# Side chains at a minibinder interface

The target was a STAS/SEC14 domain-containing protein.

Target sequence: MIRKLSTSTENIIEYEVDDTLTEEENKEVLDELKTVINQYGKIKILVRLNEMAGVELSAIDDRLAFTKEHLSDIEKYAIVSDGNLTEYISKLADKMTEMDMRHFAKDEEKIARSWIRD

Starting minibinder: SLQQQLDAEENAAFAKYSALIKAAAKTYPKKVAPSLLQIYEQEFIDELFRLRRKYRELDEAQNGGGGKKKHQ

Predicted starting complex, target first:
Amino acid sequence: MIRKLSTSTENIIEYEVDDTLTEEENKEVLDELKTVINQYGKIKILVRLNEMAGVELSAIDDRLAFTKEHLSDIEKYAIVSDGNLTEYISKLADKMTEMDMRHFAKDEEKIARSWIRD
Amino acid sequence: SLQQQLDAEENAAFAKYSALIKAAAKTYPKKVAPSLLQIYEQEFIDELFRLRRKYRELDEAQNGGGGKKKHQ
């Protein structure tokens, strides 16, 4: 389950993932992202990941294809979540030099939203 | 062409990371956990940027790119 947050504006797209993102929902998200990229050129993304978030396996190829096609179109990517995912992503994000990807705890969401808008 | 070589290497990376994610999710092919996805998507992203930098540098060397980078 995914929903677009009301804090989304212009080239900033913010989502909440509450449970498994289905293949159909993933296509809808990717189509929306492509639309915003076509309109603004570069976008910024914030994703709030709730504890049971995940992605259907059947959606993986579409995600990887989107990533390859739009690699340079994503300027900032904020992941907001708690738990072990939080610690793991922060370690990997320090290695990203060309896409600014950062992890924030759930109680840091306002900080993440402010960072996205810098 | 250099572009055809880059395309081939990016397609190989796509196939590699698609297979790695699917193999890692083997117990439940319906779902991929966020931590698993983040590991392999991050590696895929890093590899794509590396490949694009590699072929940009090759193109510059063939077409008389800037010597400012200490041509050696």
């Amino acid at each position: 389950m995914i929903r677009k947050l009301s804090t989304s504006t212009e080239n900033i797209i913010e989502y909440e993932v509450d449970d498994t993102l289905t293949e159909e929902e993933n296509k809808e998200v990717l189509d929306e992202l492509k639309t915003v990229i076509n309109q603004y050129g570069k976008i910024k993304i914030l994703v709030r990941l709730n504890e049971m978030a995940g992605v259907e396996l059947s959606a993986i190829d579409d995600r990887l294809a989107f990533t390859k096609e739009h690699l340079s179109d994503i300027e900032k990517y904020a992941i907001v979540s708690d738990g072990n995912l939080t610690e793991y992503i922060s370690k990997l994000a320090d290695k990203m030099t060309e896409m600014d990807m950062r992890h924030f705890a759930k109680d840091e969401e306002k900080i993440a939203r402010s960072w996205i808008r810098d | 062409s250099l572009q055809q070589q880059l395309d081939a290497e990016e397609n190989a990376a796509f196939a590699k990371y698609s297979a790695l994610i699917k193999a890692a999710a083997k117990t439940y092919p319906k779902k991929v956990a966020p931590s698993l996805l983040q590991i392999y998507e991050q590696e895929f992203i890093d590899e794509l940027f590396r490949l694009r930098r590699k072929y940009r540098e090759l193109d510059e060397a063939q077409n008389g790119g800037g010597g400012k980078k200490k041509h050696q």

Every structure and binding outcome here came from prediction, not measurement.

## Opposite the target's helix from I60 to L71

The first round tested L48E, in helix 2 of the binder. Its affinity was estimated to be lower than that of the parent sequence, meaning the best design so far. Glutamate still lay against target K68 and L71, as leucine had, and binder E10 gained a salt bridge to that lysine. Placing a charge beside the nonpolar target L71 probably cost more than this returned, and leucine stayed.

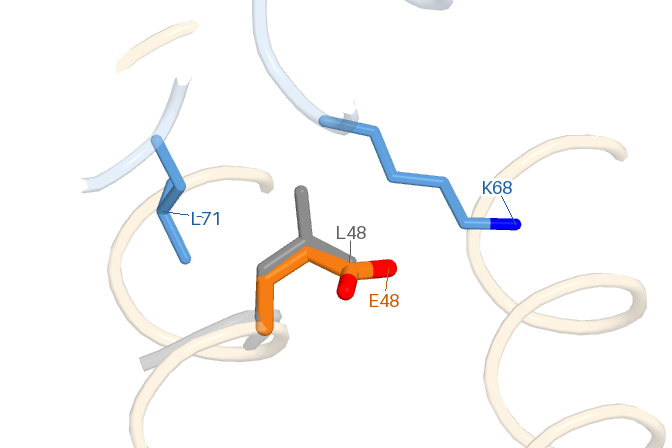
L48E beside target K68 and L71, with the old side chain in gray, the new one in orange and target residues in blue. Throughout, dashed lines are the polar contacts of just the one model drawn; the discussion ignores those that don't recur across predictions.

Set against the parent sequence, I45V in helix 2 was predicted to be about equivalent. Isoleucine had touched target T67, L71 and M96, whereas the shorter valine kept L71 and met M99. One set of nonpolar contacts seemed to serve as well as the other, and the substitution was not adopted.

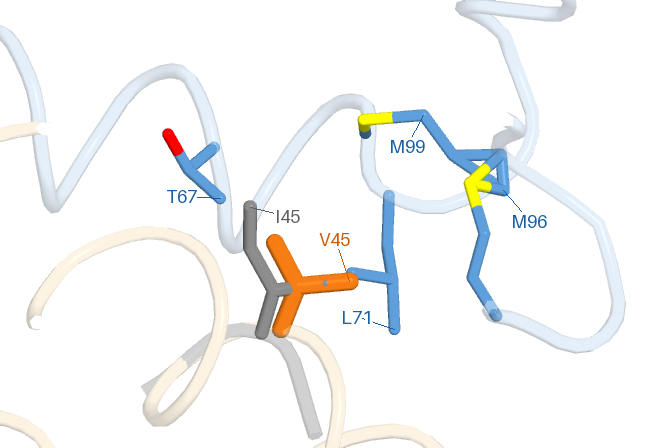
I45V with target T67, L71, M96 and M99.

With I21T, in helix 1, modelled recognition of the target was poorer than in the parent sequence. Isoleucine had spanned target I60 and L64, but threonine reached only I60. A smaller side chain bearing a hydroxyl was probably a poor cover for this hydrophobic patch, so isoleucine was retained.

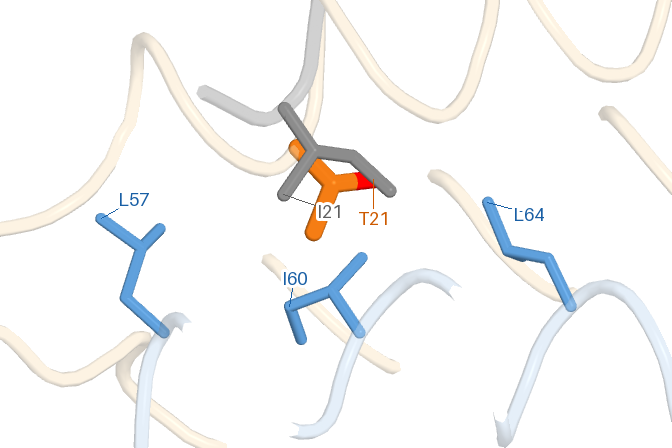
I21T with target L57, I60 and L64.

The L48W variant's affinity was estimated to be far lower than that of the parent sequence. Leucine had fitted against target K68 and L71, but the tryptophan variant could not be placed reliably on the target, leaving no contacts to interpret. The indole may simply have been too bulky for the site, and it was rejected.

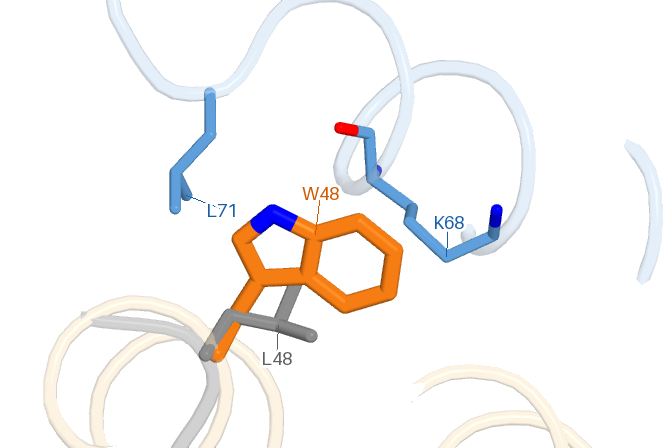
L48W laid onto the earlier design's pose, with target K68 and L71.

The next round compared F44Y, in helix 2, with the parent sequence and predicted little difference. Tyrosine preserved the ring's packing against target L64 and T67 and added a hydrogen bond to the L64 backbone. Such a bond may only repay the cost of taking a hydroxyl out of water. Phenylalanine remained.

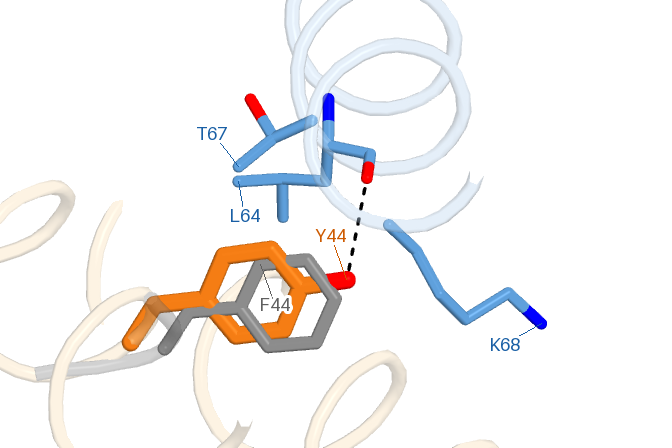
F44Y with target L64, T67 and K68.

In the F14I variant, altered in helix 1, predicted recognition improved over the parent sequence. Phenylalanine had rested on target D61, L64 and A65, while isoleucine sat against L64 and K68. That lysine also gained a salt bridge from binder D7 and packing from binder E10. The more compact hydrophobic side chain may have let this stretch of helix settle around target K68. F14I was carried forward.

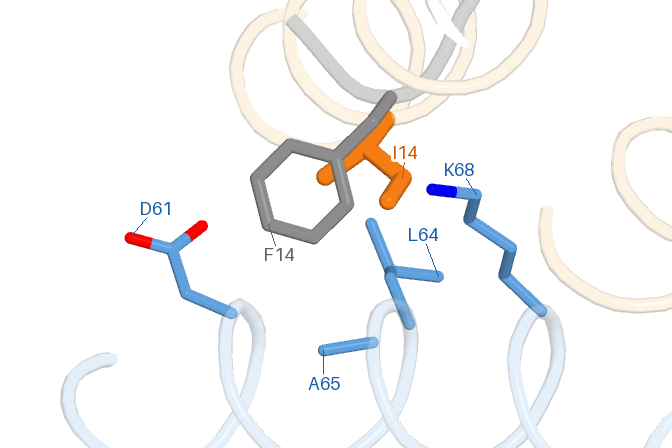
F14I with target D61, L64, A65 and K68.

At the same position, I14E gave a lower estimated affinity than the new parent sequence. Glutamate formed a salt bridge with target K68 but gave up target L64, and binder D7 lost its own bridge to the lysine. The variant apparently traded one ion pair for another while sacrificing hydrophobic contact, so isoleucine stayed.

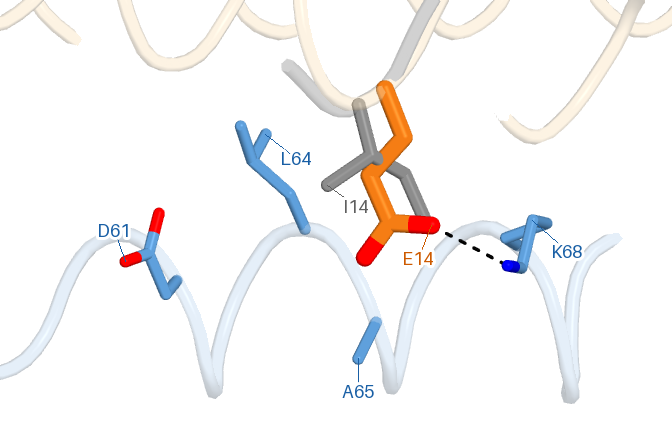
I14E with target D61, L64, A65 and K68.

## Along the binder's second helix

Relative to the parent sequence, I39F was computed to bind about equally well. Isoleucine had leaned on target Y88, whereas phenylalanine found no lasting partner. That contact may have mattered little, or small shifts elsewhere, including a hydrogen bond from binder K31 to the backbone of target M52, may have offset its loss. The substitution was set aside.

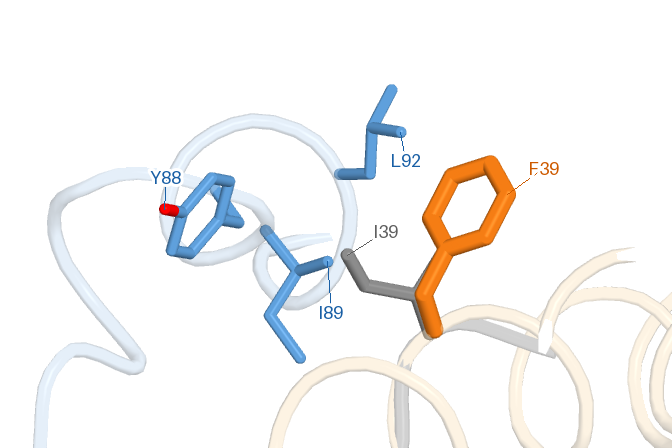
I39F with target Y88, I89 and L92.

With F44L, recognition was predicted to be poorer than in the parent sequence. Phenylalanine had covered target L64 and T67, but leucine held only L64, and binder I14 and L48 lost their respective contacts with those residues. The broad aromatic ring appeared to support its neighbours' packing as well as its own, and it was kept.

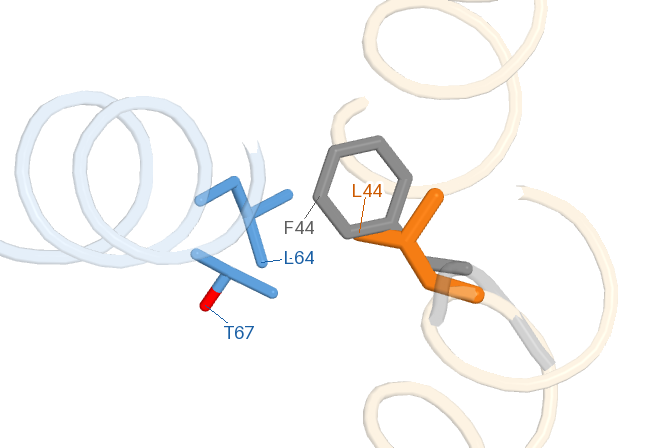
F44L with target L64 and T67.

The estimated affinity of L37E was close to that of the parent sequence. Leucine had packed against target V55, while glutamate hydrogen-bonded to that residue's backbone and touched target I60. Binder K30 and K31 lost hydrogen bonds to target L57 and T20, respectively. Gains and losses plausibly cancelled, and the parent sequence was unchanged.

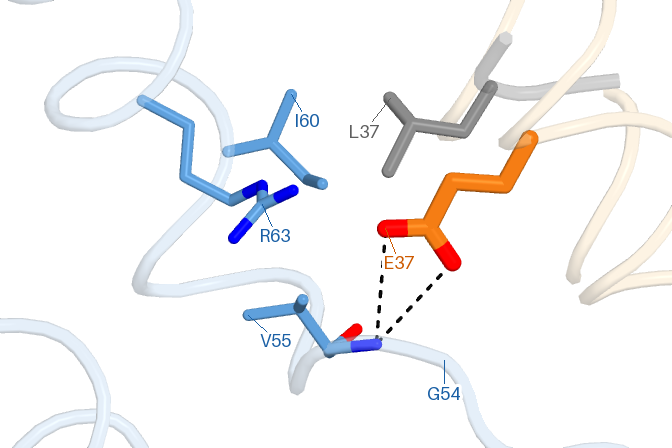
L37E with target G54, V55, I60 and R63.

D46N, compared with the parent sequence, also came out about level in predicted binding. Aspartate had made no consistent contact, and asparagine only grazed target L92 and M96. Removing the charge probably mattered little because the position was so lightly engaged in this design. Aspartate stayed.

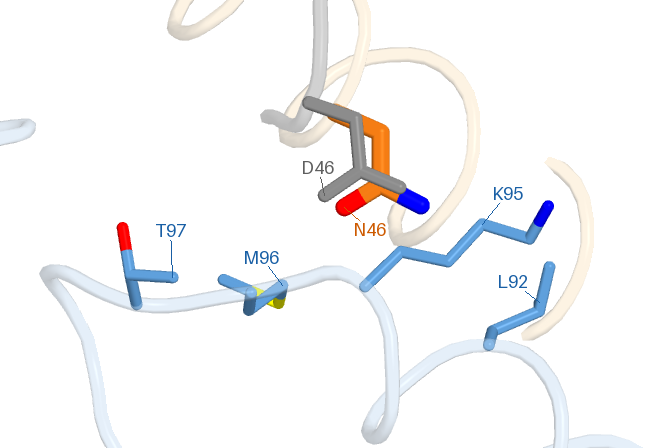
D46N with target L92, K95, M96 and T97.

In the K30S variant, modelled recognition roughly equalled that of the parent sequence. Lysine and serine made the same main-chain hydrogen bond to the backbone of target L57. Such a bond needs no particular side chain, which likely explained the tolerance. The substitution was not taken up.

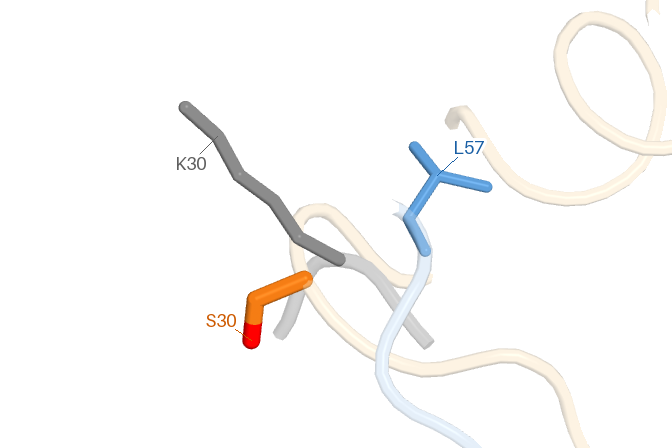
K30S with target L57.

For F44N, affinity was estimated to fall below that of the parent sequence. The small, polar asparagine scarcely reached target L64 and T67, where phenylalanine had packed. With tyrosine tolerated and leucine also disfavored, the position seemed to need an aromatic ring, beyond hydrophobicity alone. Phenylalanine was again retained.

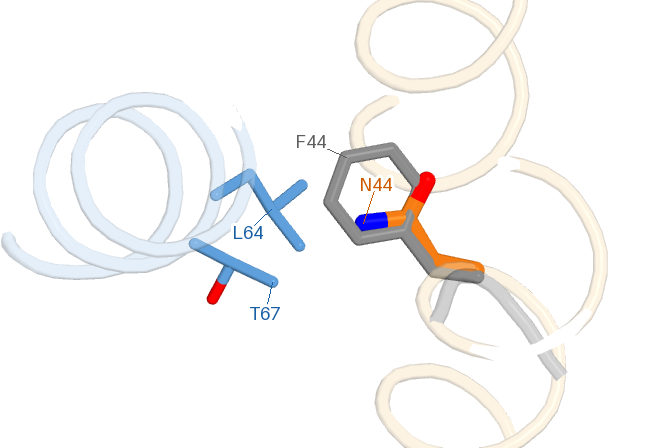
F44N with target L64 and T67.

## Toward the target's loops and strands

Judged against the parent sequence, P34Y, early in helix 2, was predicted to bind better. Proline had contacted target L49, on a strand, and A53 and G54, in a loop. Tyrosine kept these and added V55. Binder K30 also left target L57 for a salt bridge with target D19 and hydrogen bonds to T20 and the M52 backbone. The gain could have come from the larger ring, from lifting proline's restraint on the backbone, or from both. P34Y joined F14I in the parent sequence.

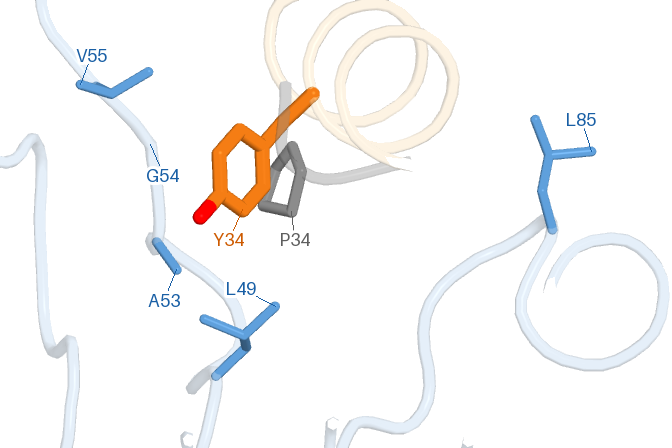
P34Y with target L49, A53, G54, V55 and L85.

With Q42L, farther along helix 2, computed recognition improved over that parent sequence. Glutamine had lain against target I89 and M101, whereas leucine kept M101 and reached I79 and L92. These partners are all nonpolar, so replacing an amide with a hydrocarbon probably matched the site better. Binder Y34 shifted too, gaining a hydrogen bond to target T20 while leaving L49 and V55. Q42L was carried forward.

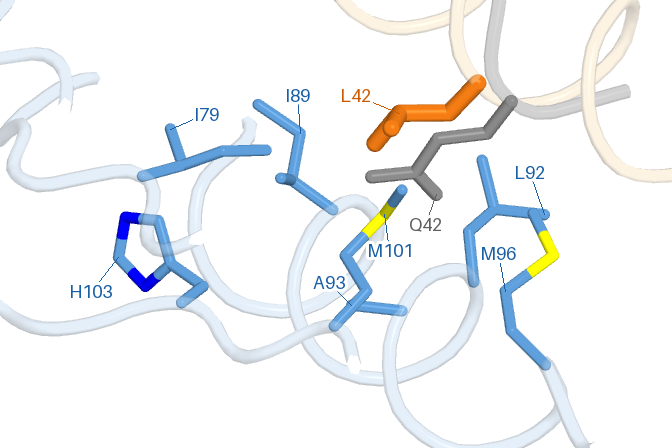
Q42L with target I79, I89, L92, A93, M96, M101 and H103.

The I45Y variant's affinity was estimated to be near that of the parent sequence. Isoleucine, by this stage, touched target T67, M96 and M101. Tyrosine lost M101 but added L71, Y77 and M99, and the contacts did not explain why this wider reach brought no advantage. As with valine, the position appeared tolerant of a change in size. Isoleucine stayed.

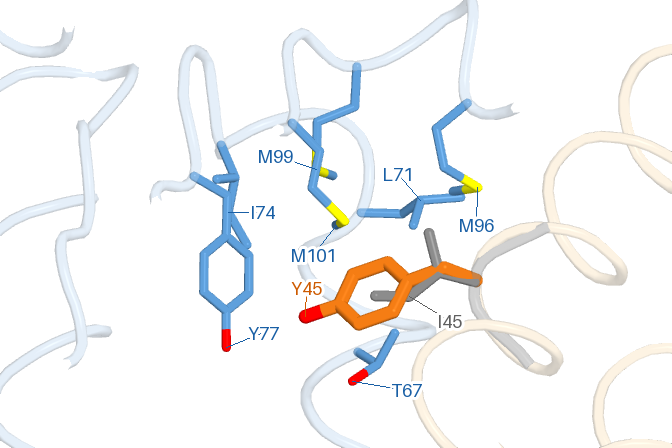
I45Y with target T67, L71, I74, Y77, M96, M99 and M101.

## The whole interface

The best design in the series was F14I/P34Y/Q42L, which was predicted to bind far better than the starting minibinder and had a confidently modelled interface.

Final sequence: SLQQQLDAEENAAIAKYSALIKAAAKTYPKKVAYSLLQIYELEFIDELFRLRRKYRELDEAQNGGGGKKKHQ

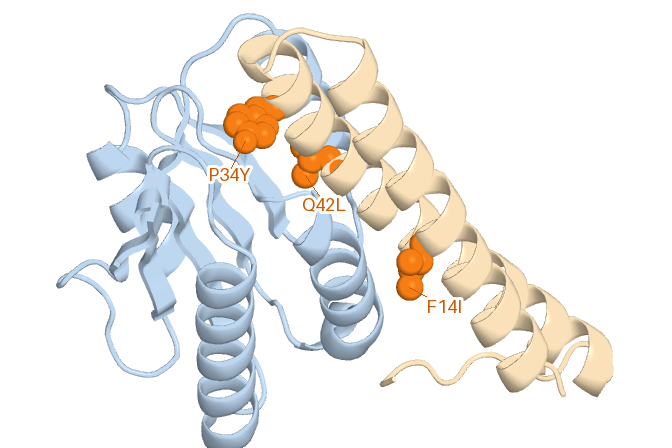
The final complex, with the target in pale blue, the binder in pale orange and the F14I/P34Y/Q42L side chains as orange spheres.

The predictions favored a largely hydrophobic face spread over both binder helices. Opposite the target's helix from I60 to L71, they preferred aliphatic side chains at binder I14, I21 and L48, and an aromatic ring at position 44. Toward the target's loops and strands, they preferred tyrosine over proline at binder position 34, and leucine over glutamine at 42. In the final model, salt bridges bordered this face, joining binder D7, K22, E41 and D46 to target K68, D61, R63 and K95, respectively, and binder R53 and R56 to target E98, although their individual worth was not established.

Binder positions 30, 37, 39, 45 and 46 accepted the substitutions tried with little predicted change, even when a hydrogen bond or extra packing appeared. The changes to avoid, by these predictions, were glutamate at 14 or 48, a small polar residue at 21, loss of the ring at 44 and, above all, the bulk of tryptophan at 48.